Nanobody substitutions against a cyanobacterial Mrr domain protein

The target was a type IV Mrr domain-containing restriction endonuclease from Cyanobacteriota.

Target sequence: MVPRFLQKAAKNIVKEAIKEIQKTLLDTFKDIILGQGTLDRKELGQLVGQIDKMTGEEFEEFLSICFKRLGYVVKTTPKSNDFGADLILINQGNKTVVQAKRYKKTVGSAAVQEVVGAIKYYGANNAIVITNSKFTSSAYALARPNGVELWDREKLIDLILRAKTMNQQ

Starting nanobody, numbered sequentially: QVQLQESGGGLVQAGGSLRLSCAGSGRTDSILSMAWFRQAPGKEREFVSSINLVTNKTVYRDSVKGRFTIARDNAANAVYLQMNSLKPEDTAVYYCAAYDYRDKKLYWGQGTQVTVSS

Co-folded model of the target and the binder:
Amino acid sequence: MVPRFLQKAAKNIVKEAIKEIQKTLLDTFKDIILGQGTLDRKELGQLVGQIDKMTGEEFEEFLSICFKRLGYVVKTTPKSNDFGADLILINQGNKTVVQAKRYKKTVGSAAVQEVVGAIKYYGANNAIVITNSKFTSSAYALARPNGVELWDREKLIDLILRAKTMNQQ
Amino acid sequence: QVQLQESGGGLVQAGGSLRLSCAGSGRTDSILSMAWFRQAPGKEREFVSSINLVTNKTVYRDSVKGRFTIARDNAANAVYLQMNSLKPEDTAVYYCAAYDYRDKKLYWGQGTQVTVSS
């Protein structure tokens, strides 16, 4: 069915064009991960800046897809009262809490404090804070003694590449 | 709100070439696809081509495949339509369009006239 906005715009719109025009950013990245073909690091580096345009909820869903492709069982937390975690990852008996921060700015120690609370609340073995940006020195200083991994943009690129590779194998 | 400015229209002889450009300004963060449409006198507006700005995937109406090429112009933050082997039936006002997936609205430029003479 042709969407209403395109019905008014023109006639004889190619069905493929309708599908492509109405995609969200999340839809586009899902197609990259789940589709056929290859994606090298240079190509992905040029695309990853577009993640800055996702909503927080879109970013969380995208991360969930990536982790599922890597073999994790992924659970989302409630939007309100999430106790410092956006995702819970389960793999081979290990539970990891994840805090996702889609910011244009650097991520500070507050995000680390949040995920530390989540470790205890959810009974997790591991904790990760993930951003499409970078972390402050104070975030690293707090993360180290608390066993929190900090995944910046480069590690996010690594995650996406690993998820894509698993789909091809 | 996105604003679109077309350029590059004009008069060309059949068999000739022309390049249209469309520059977007304003709020572009939820614009992932841009497209060209055209409207000939007495006819309804029709789809010509589209491009996904993240993947560079393109779509063309059948009648322009092999003759027209849509692409990003990264240096100008713009999209262009290269039109080769032009025919009189390509004569139309060409409109650039951008779809904002968050408000679900299609935004239009003012149009640029392309006239292909015999």

All structures and binding outcomes here were predicted by computer, not measured.

The first mutant combined V54F and K57R in CDR2 with Y101H in CDR3. In the starting design, the initial reference, Val54 lay against target Thr28 and Gln50, Lys57 formed a salt bridge with target Glu20, and Tyr101 rested on target Thr24 and Leu25. The set was predicted to be severely damaging. No reliable binding pose emerged, and the loss could not be traced to one substitution.

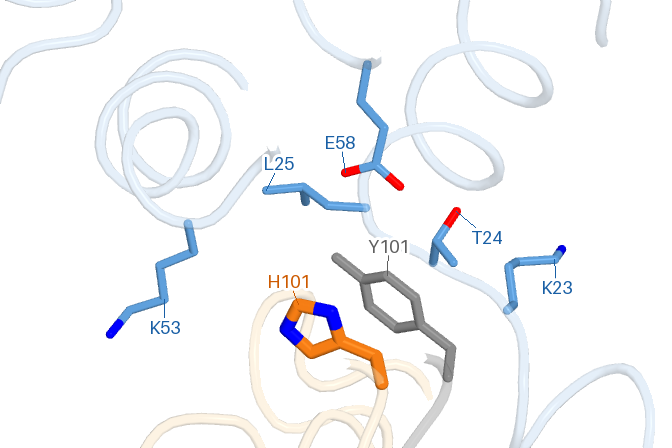
Y101H near target Thr24 and Leu25, with the old side chain gray, the new one orange and target residues blue. In every panel, a dashed line is a polar contact in that particular model; the discussion ignores those that don't recur across predictions.

S50T in CDR2 was then paired with Y99S and R102S in CDR3. Ser50 and Tyr99 both touched target Ile21, with Tyr99 also reaching Gln22, while Arg102 hydrogen-bonded to the target's Lys53 backbone and formed a salt bridge with Glu58. This mutant ranked far worse and could not be placed with confidence. Shortening two large side chains to serine plausibly removed both packing and a charge pair.

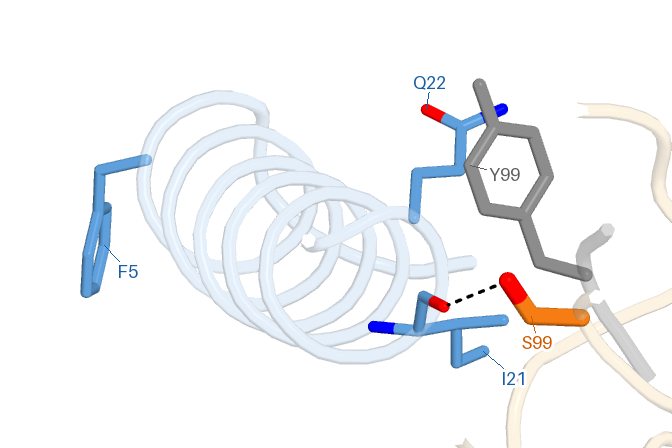
Y99S beside target Phe5, Ile21 and Gln22.

The next mutant carried D29I in CDR1, S50R and Y101L. Asp29 only grazed target Lys53, Ser50 sat against target Ile21, and Tyr101 covered target Thr24 and Leu25. The calculation strongly disfavored the combination and gave no dependable pose. A long, charged arginine may have fitted poorly against Ile21, though either accompanying change could have contributed.

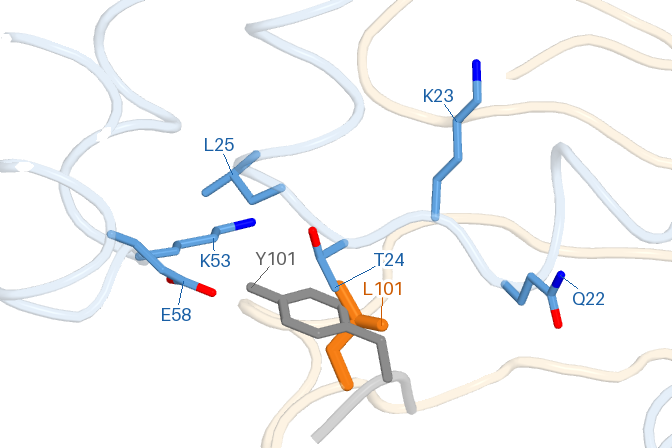
Y101L overlaid on the reference pose, near target Thr24 and Leu25.

K57R was tried with two CDR3 substitutions, K105R and L106W. Lys57 paired with target Glu20, whereas neither Lys105 nor Leu106 had a steady contact. The modelled interaction got stronger, and this mutant became the reference.

In a shifted pose, Trp106 lay against target Pro3, Leu6, Ile21 and Gln22. Arg57 kept the Glu20 salt bridge but approached the like charge of target Lys23, and Arg105 just brushed target Met1. Binder Asn52 gained a hydrogen bond to Glu20, while Tyr99 lost Ile21. The broad indole ring covering a largely nonpolar patch was the likeliest source of the gain, although it was not tested alone.

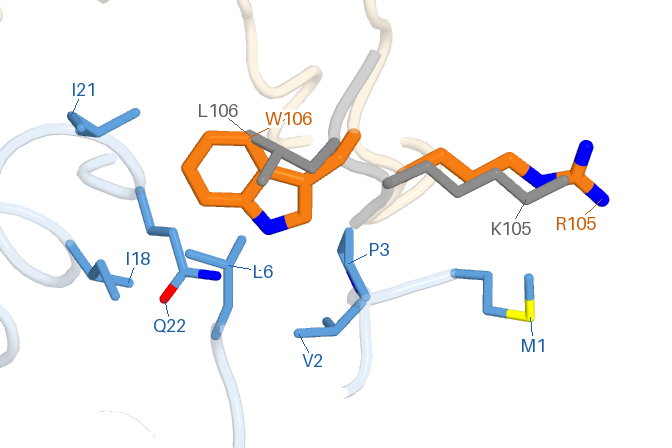
L106W and K105R with target Met1, Pro3, Leu6, Ile21 and Gln22.

Y99K and R105G followed, both in CDR3. Tyr99 now leaned on target Gln22, and Arg105 had only its marginal contact with target Met1. Together they were predicted to diminish binding sharply, leaving no trustworthy pose. Lysine may have been a poor replacement for a flat ring, or glycine may have loosened the loop next to Trp106.

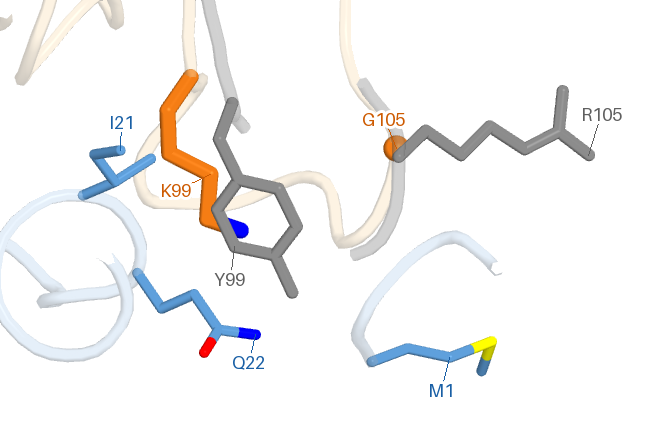
Y99K and R105G near target Met1, Ile21 and Gln22.

Another mutant joined L32Q in CDR1 to K104V in CDR3. Leu32 nestled against target Thr24 and Leu25, and Lys104 scarcely reached target Met1. It ranked much worse, with no well-defined complex. Since Lys104 made so little contact, the more likely cause was a polar amide replacing a hydrophobic side chain beside Leu25.

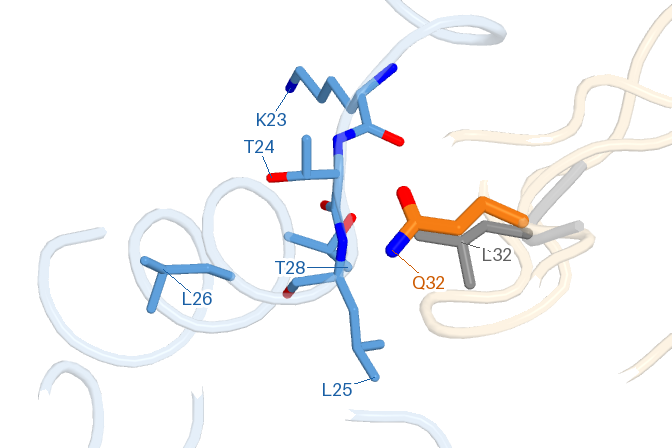
L32Q overlaid on the reference pose, near target Thr24, Leu25 and Thr28.

L32I alone changed the same CDR1 residue facing target Thr24 and Leu25. It was predicted to be advantageous and was carried into the reference. Ile32 touched the same two residues, so the contacts did not explain the gain. Isoleucine kept the site hydrophobic, and its branch nearer the backbone may have improved the fit or steadied the loop.

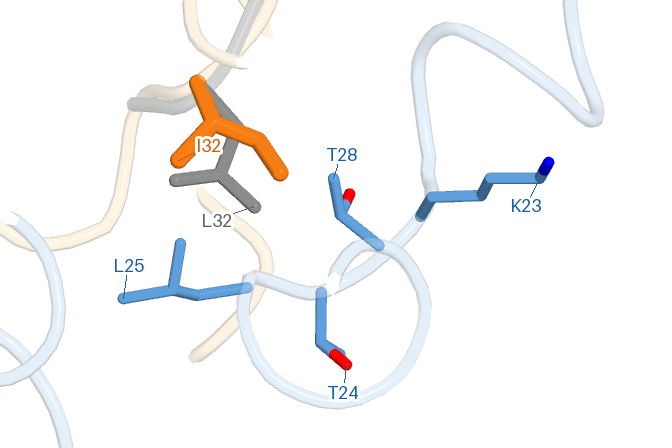
L32I with target Thr24, Leu25 and Thr28.

I32N was next combined with V54F. Binder Ile32 lay on target Thr24 and Leu25, and Val54 on target Thr28. The modelled interaction got much weaker.

Asn32 hydrogen-bonded to the backbone of target Ile21 and Lys23, and Phe54 settled on target Thr24, Leu25 and Lys53. Binder Ser33 and Asn52 also gained hydrogen bonds to the target backbone, but Tyr101 lost Leu25 and Arg102 lost its Glu58 salt bridge. The new hydrogen bonds apparently could not make up for the disturbed packing and charge pairing.

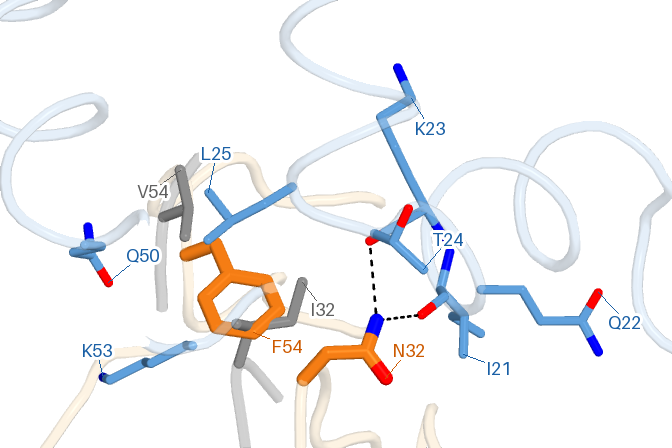
V54F and I32N among target Ile21, Lys23, Thr24, Leu25 and Lys53.

Y99F and W106Y exchanged two aromatic residues in CDR3. Tyr99 contacted target Gln22, and Trp106 contacted target Ile18, Ile21 and Gln22. The pair was predicted to be tolerated, ranking about level with the reference, which was kept.

Phe99 touched both Ile21 and Gln22, while Tyr106 touched Ile21 and hydrogen-bonded to Gln22. Arg57 added a salt bridge to target Glu16 and moved away from Lys23, and both it and Val59 packed against Glu20. These gains may have offset the smaller ring at 106, and the hydroxyl at 99 appeared dispensable in this combination.

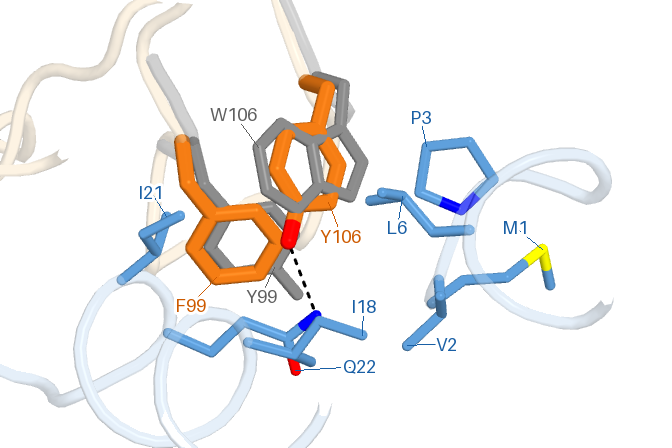
W106Y and Y99F beside target Ile18, Ile21 and Gln22.

S30N in CDR1 came together with V54L. Ser30 had no lasting contact, and Val54 touched target Thr28. The calculation favored this mutant, which became the reference. Leu54 kept Thr28 and extended to target Leu47 and Gln50, while Asn30 still made no steady contact and binder Ile32 lost Thr24. The longer aliphatic side chain probably filled the space between these helical residues better, though an indirect effect of Asn30 was not excluded.

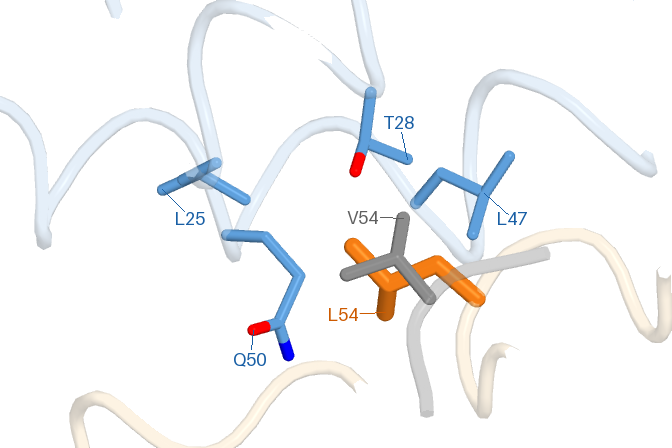
V54L with target Thr28, Leu47 and Gln50.

S50A and Y101L were then introduced, replacing the serine against target Ile21 and the tyrosine against target Thr24 and Leu25. The mutant ranked far below the reference and lacked a credible pose. Both substitutions removed a hydroxyl, and leucine also gave up a flat aromatic face, but their effects could not be separated.

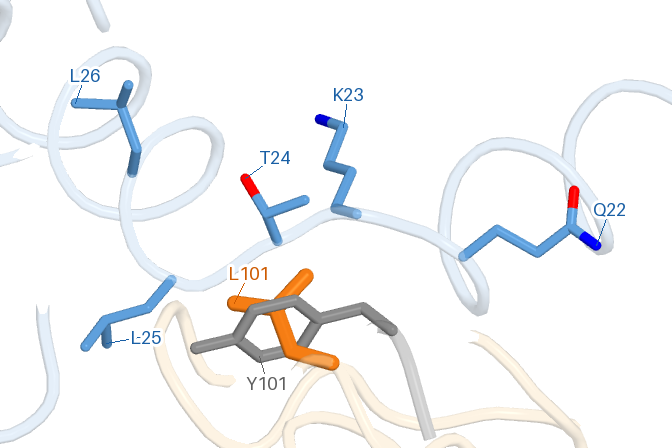
Y101L overlaid on the reference pose, beside target Lys23, Thr24 and Leu25.

Y99R and Y101F altered two CDR3 tyrosines, the first on target Gln22 and the second on target Thr24 and Leu25. They were predicted to be highly damaging, and the binder's position became uncertain. Arginine, like serine and lysine before it, removed the ring at 99, which could account for the result. Whether phenylalanine would suffice at 101 remained open.

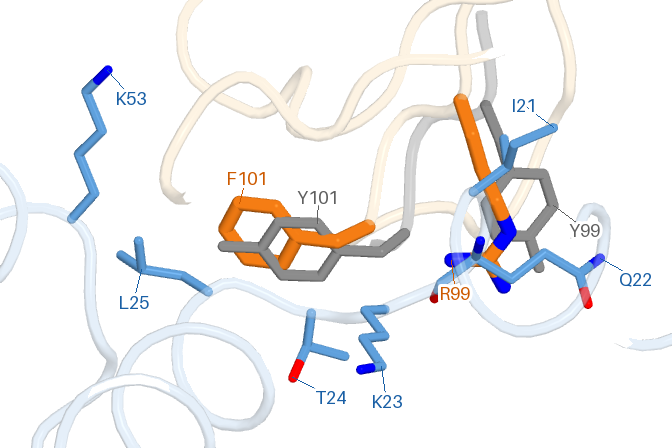
Y101F and Y99R overlaid on the reference pose, near target Gln22, Thr24 and Leu25.

A further mutant contained L54I, R57K and W106L. Leu54 met target Thr28, Leu47 and Gln50, Arg57 paired with target Glu20, and Trp106 spanned target Pro3, Leu6, Ile18, Ile21 and Gln22. The set was predicted to diminish binding.

Ile54 kept the same partners, and Lys57 formed salt bridges with both target Glu16 and Glu20, but Leu106 only skimmed Ile21. Binder Ser33, Val59 and Tyr99 picked up contacts with target Glu20, Glu16 and Ile21, respectively. Losing the tryptophan's broad coverage was the most plausible cost, consistent with the earlier gain when it was introduced.

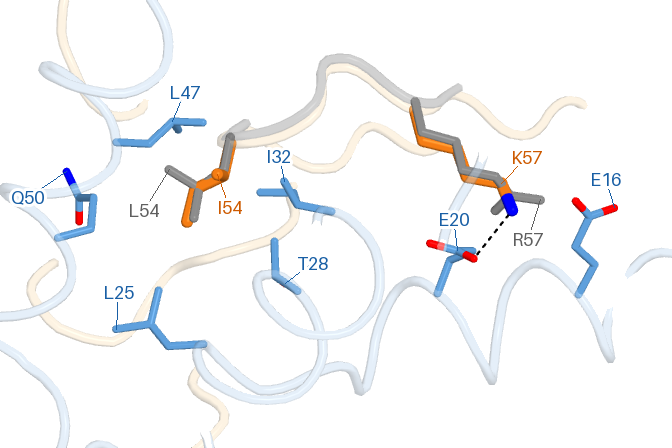
L54I and R57K with target Glu16, Glu20, Thr28, Leu47 and Gln50.

A35Y in CDR1 was paired with L54P. Ala35 sat against target Ile21, and Leu54 against target Thr28, Leu47 and Gln50. The calculation heavily disfavored the pair and found no convincing pose. Tyrosine may have crowded Ile21, while proline would have shortened the reach of position 54 and constrained the CDR2 backbone.

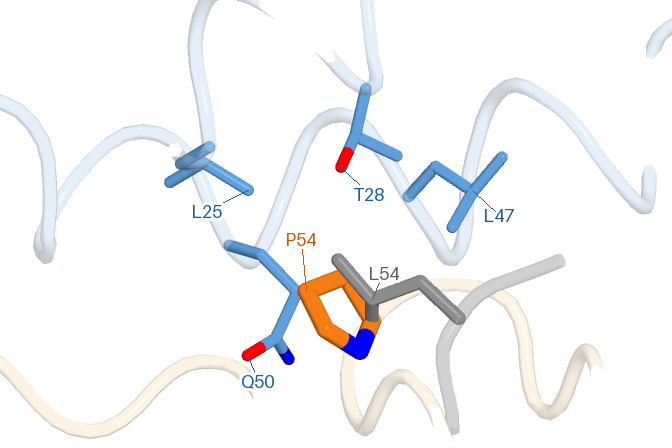
L54P near target Thr28, Leu47 and Gln50.

Y101R was tested by itself, at the tyrosine lying over target Thr24 and Leu25. It ranked far worse, with no reliable placement on the target. Here the loss belonged to position 101 alone. A flexible, charged side chain probably could not replace the ring's packing, and it may have been repelled by the target's Lys23 or Lys53.

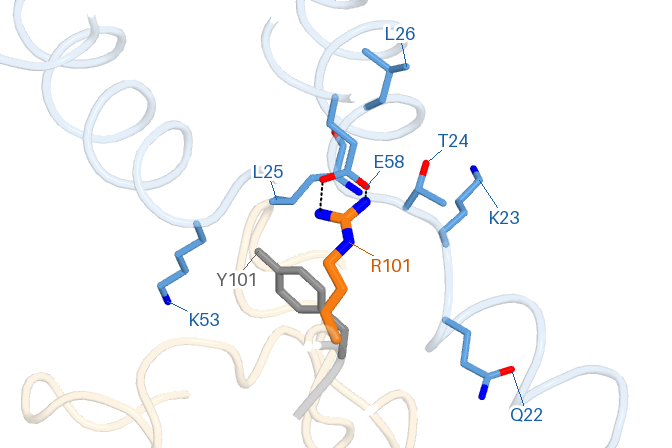
Y101R near target Lys23, Thr24, Leu25 and Lys53.

I32R, also a single substitution, replaced the binder isoleucine that contacted target Leu25. It was predicted to diminish binding greatly. Arg32 reached both Thr24 and Leu25, and binder Asn52 gained a hydrogen bond to target Glu20, but Tyr101 lost Leu25. As in the glutamine and asparagine mutants, a polar group seemed ill-suited to this hydrophobic site and may have disturbed the neighboring tyrosine.

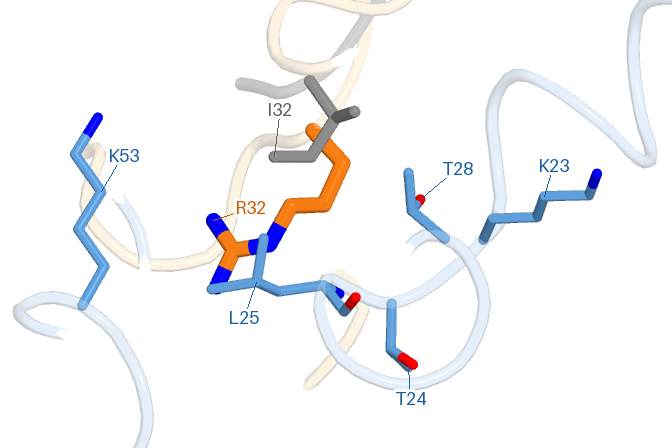
I32R with target Thr24, Leu25 and Lys53.

The best design overall carried S30N, L32I, V54L, K57R, K105R and L106W. It ranked far better than the start and had a confidently predicted interface.

Final sequence: QVQLQESGGGLVQAGGSLRLSCAGSGRTDNIISMAWFRQAPGKEREFVSSINLLTNRTVYRDSVKGRFTIARDNAANAVYLQMNSLKPEDTAVYYCAAYDYRDKRWYWGQGTQVTVSS

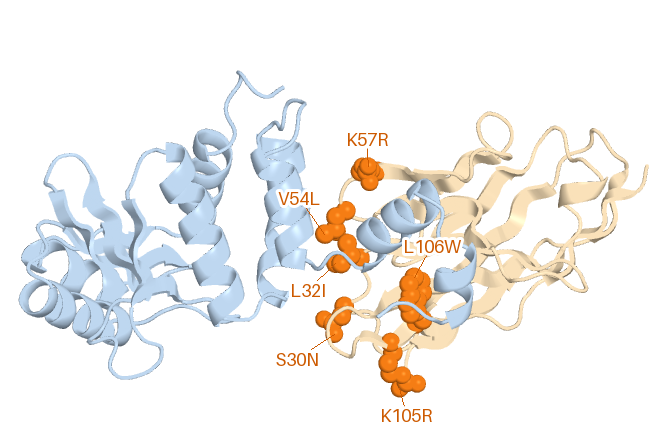
The final complex, with the target pale blue, the binder pale orange and side chains differing from the start as orange spheres.

Overall, the predictions favored nonpolar coverage of the target's Ile21 and Leu25 and their surroundings. They preferred an aliphatic residue at binder position 32, with isoleucine ahead of leucine, and tyrosine at 101, both against Leu25. The best design also had leucine at 54 reaching target Thr28, Leu47 and Gln50, an aromatic ring at 99 against Gln22, and a large aromatic at 106 across Pro3, Leu6, Ile18, Ile21 and Gln22. Evidence for these three came only from combined substitutions.

The favored designs kept small residues at binder positions 33, 35 and 50 around Ile21, a positive side chain at 57 for target Glu20, and Arg102 for target Glu58 and the Lys53 backbone. Framework residues, never varied, completed the modelled interface: Phe37, Arg45, Phe47 and Trp108 packed against target Phe5, Leu6, Ala17 and Ile21, and Glu44 paired with target Lys8.

The calculation most clearly disfavored arginine at 32 or 101. It also disfavored mutants with other polar residues at 32, no ring at 99, a replacement for Ser50 or Tyr101, tyrosine at 35, phenylalanine or proline at 54, or a return to leucine at 106, although each of these came with other changes. Extra hydrogen bonds or salt bridges did not rescue predicted binding when hydrophobic packing was lost.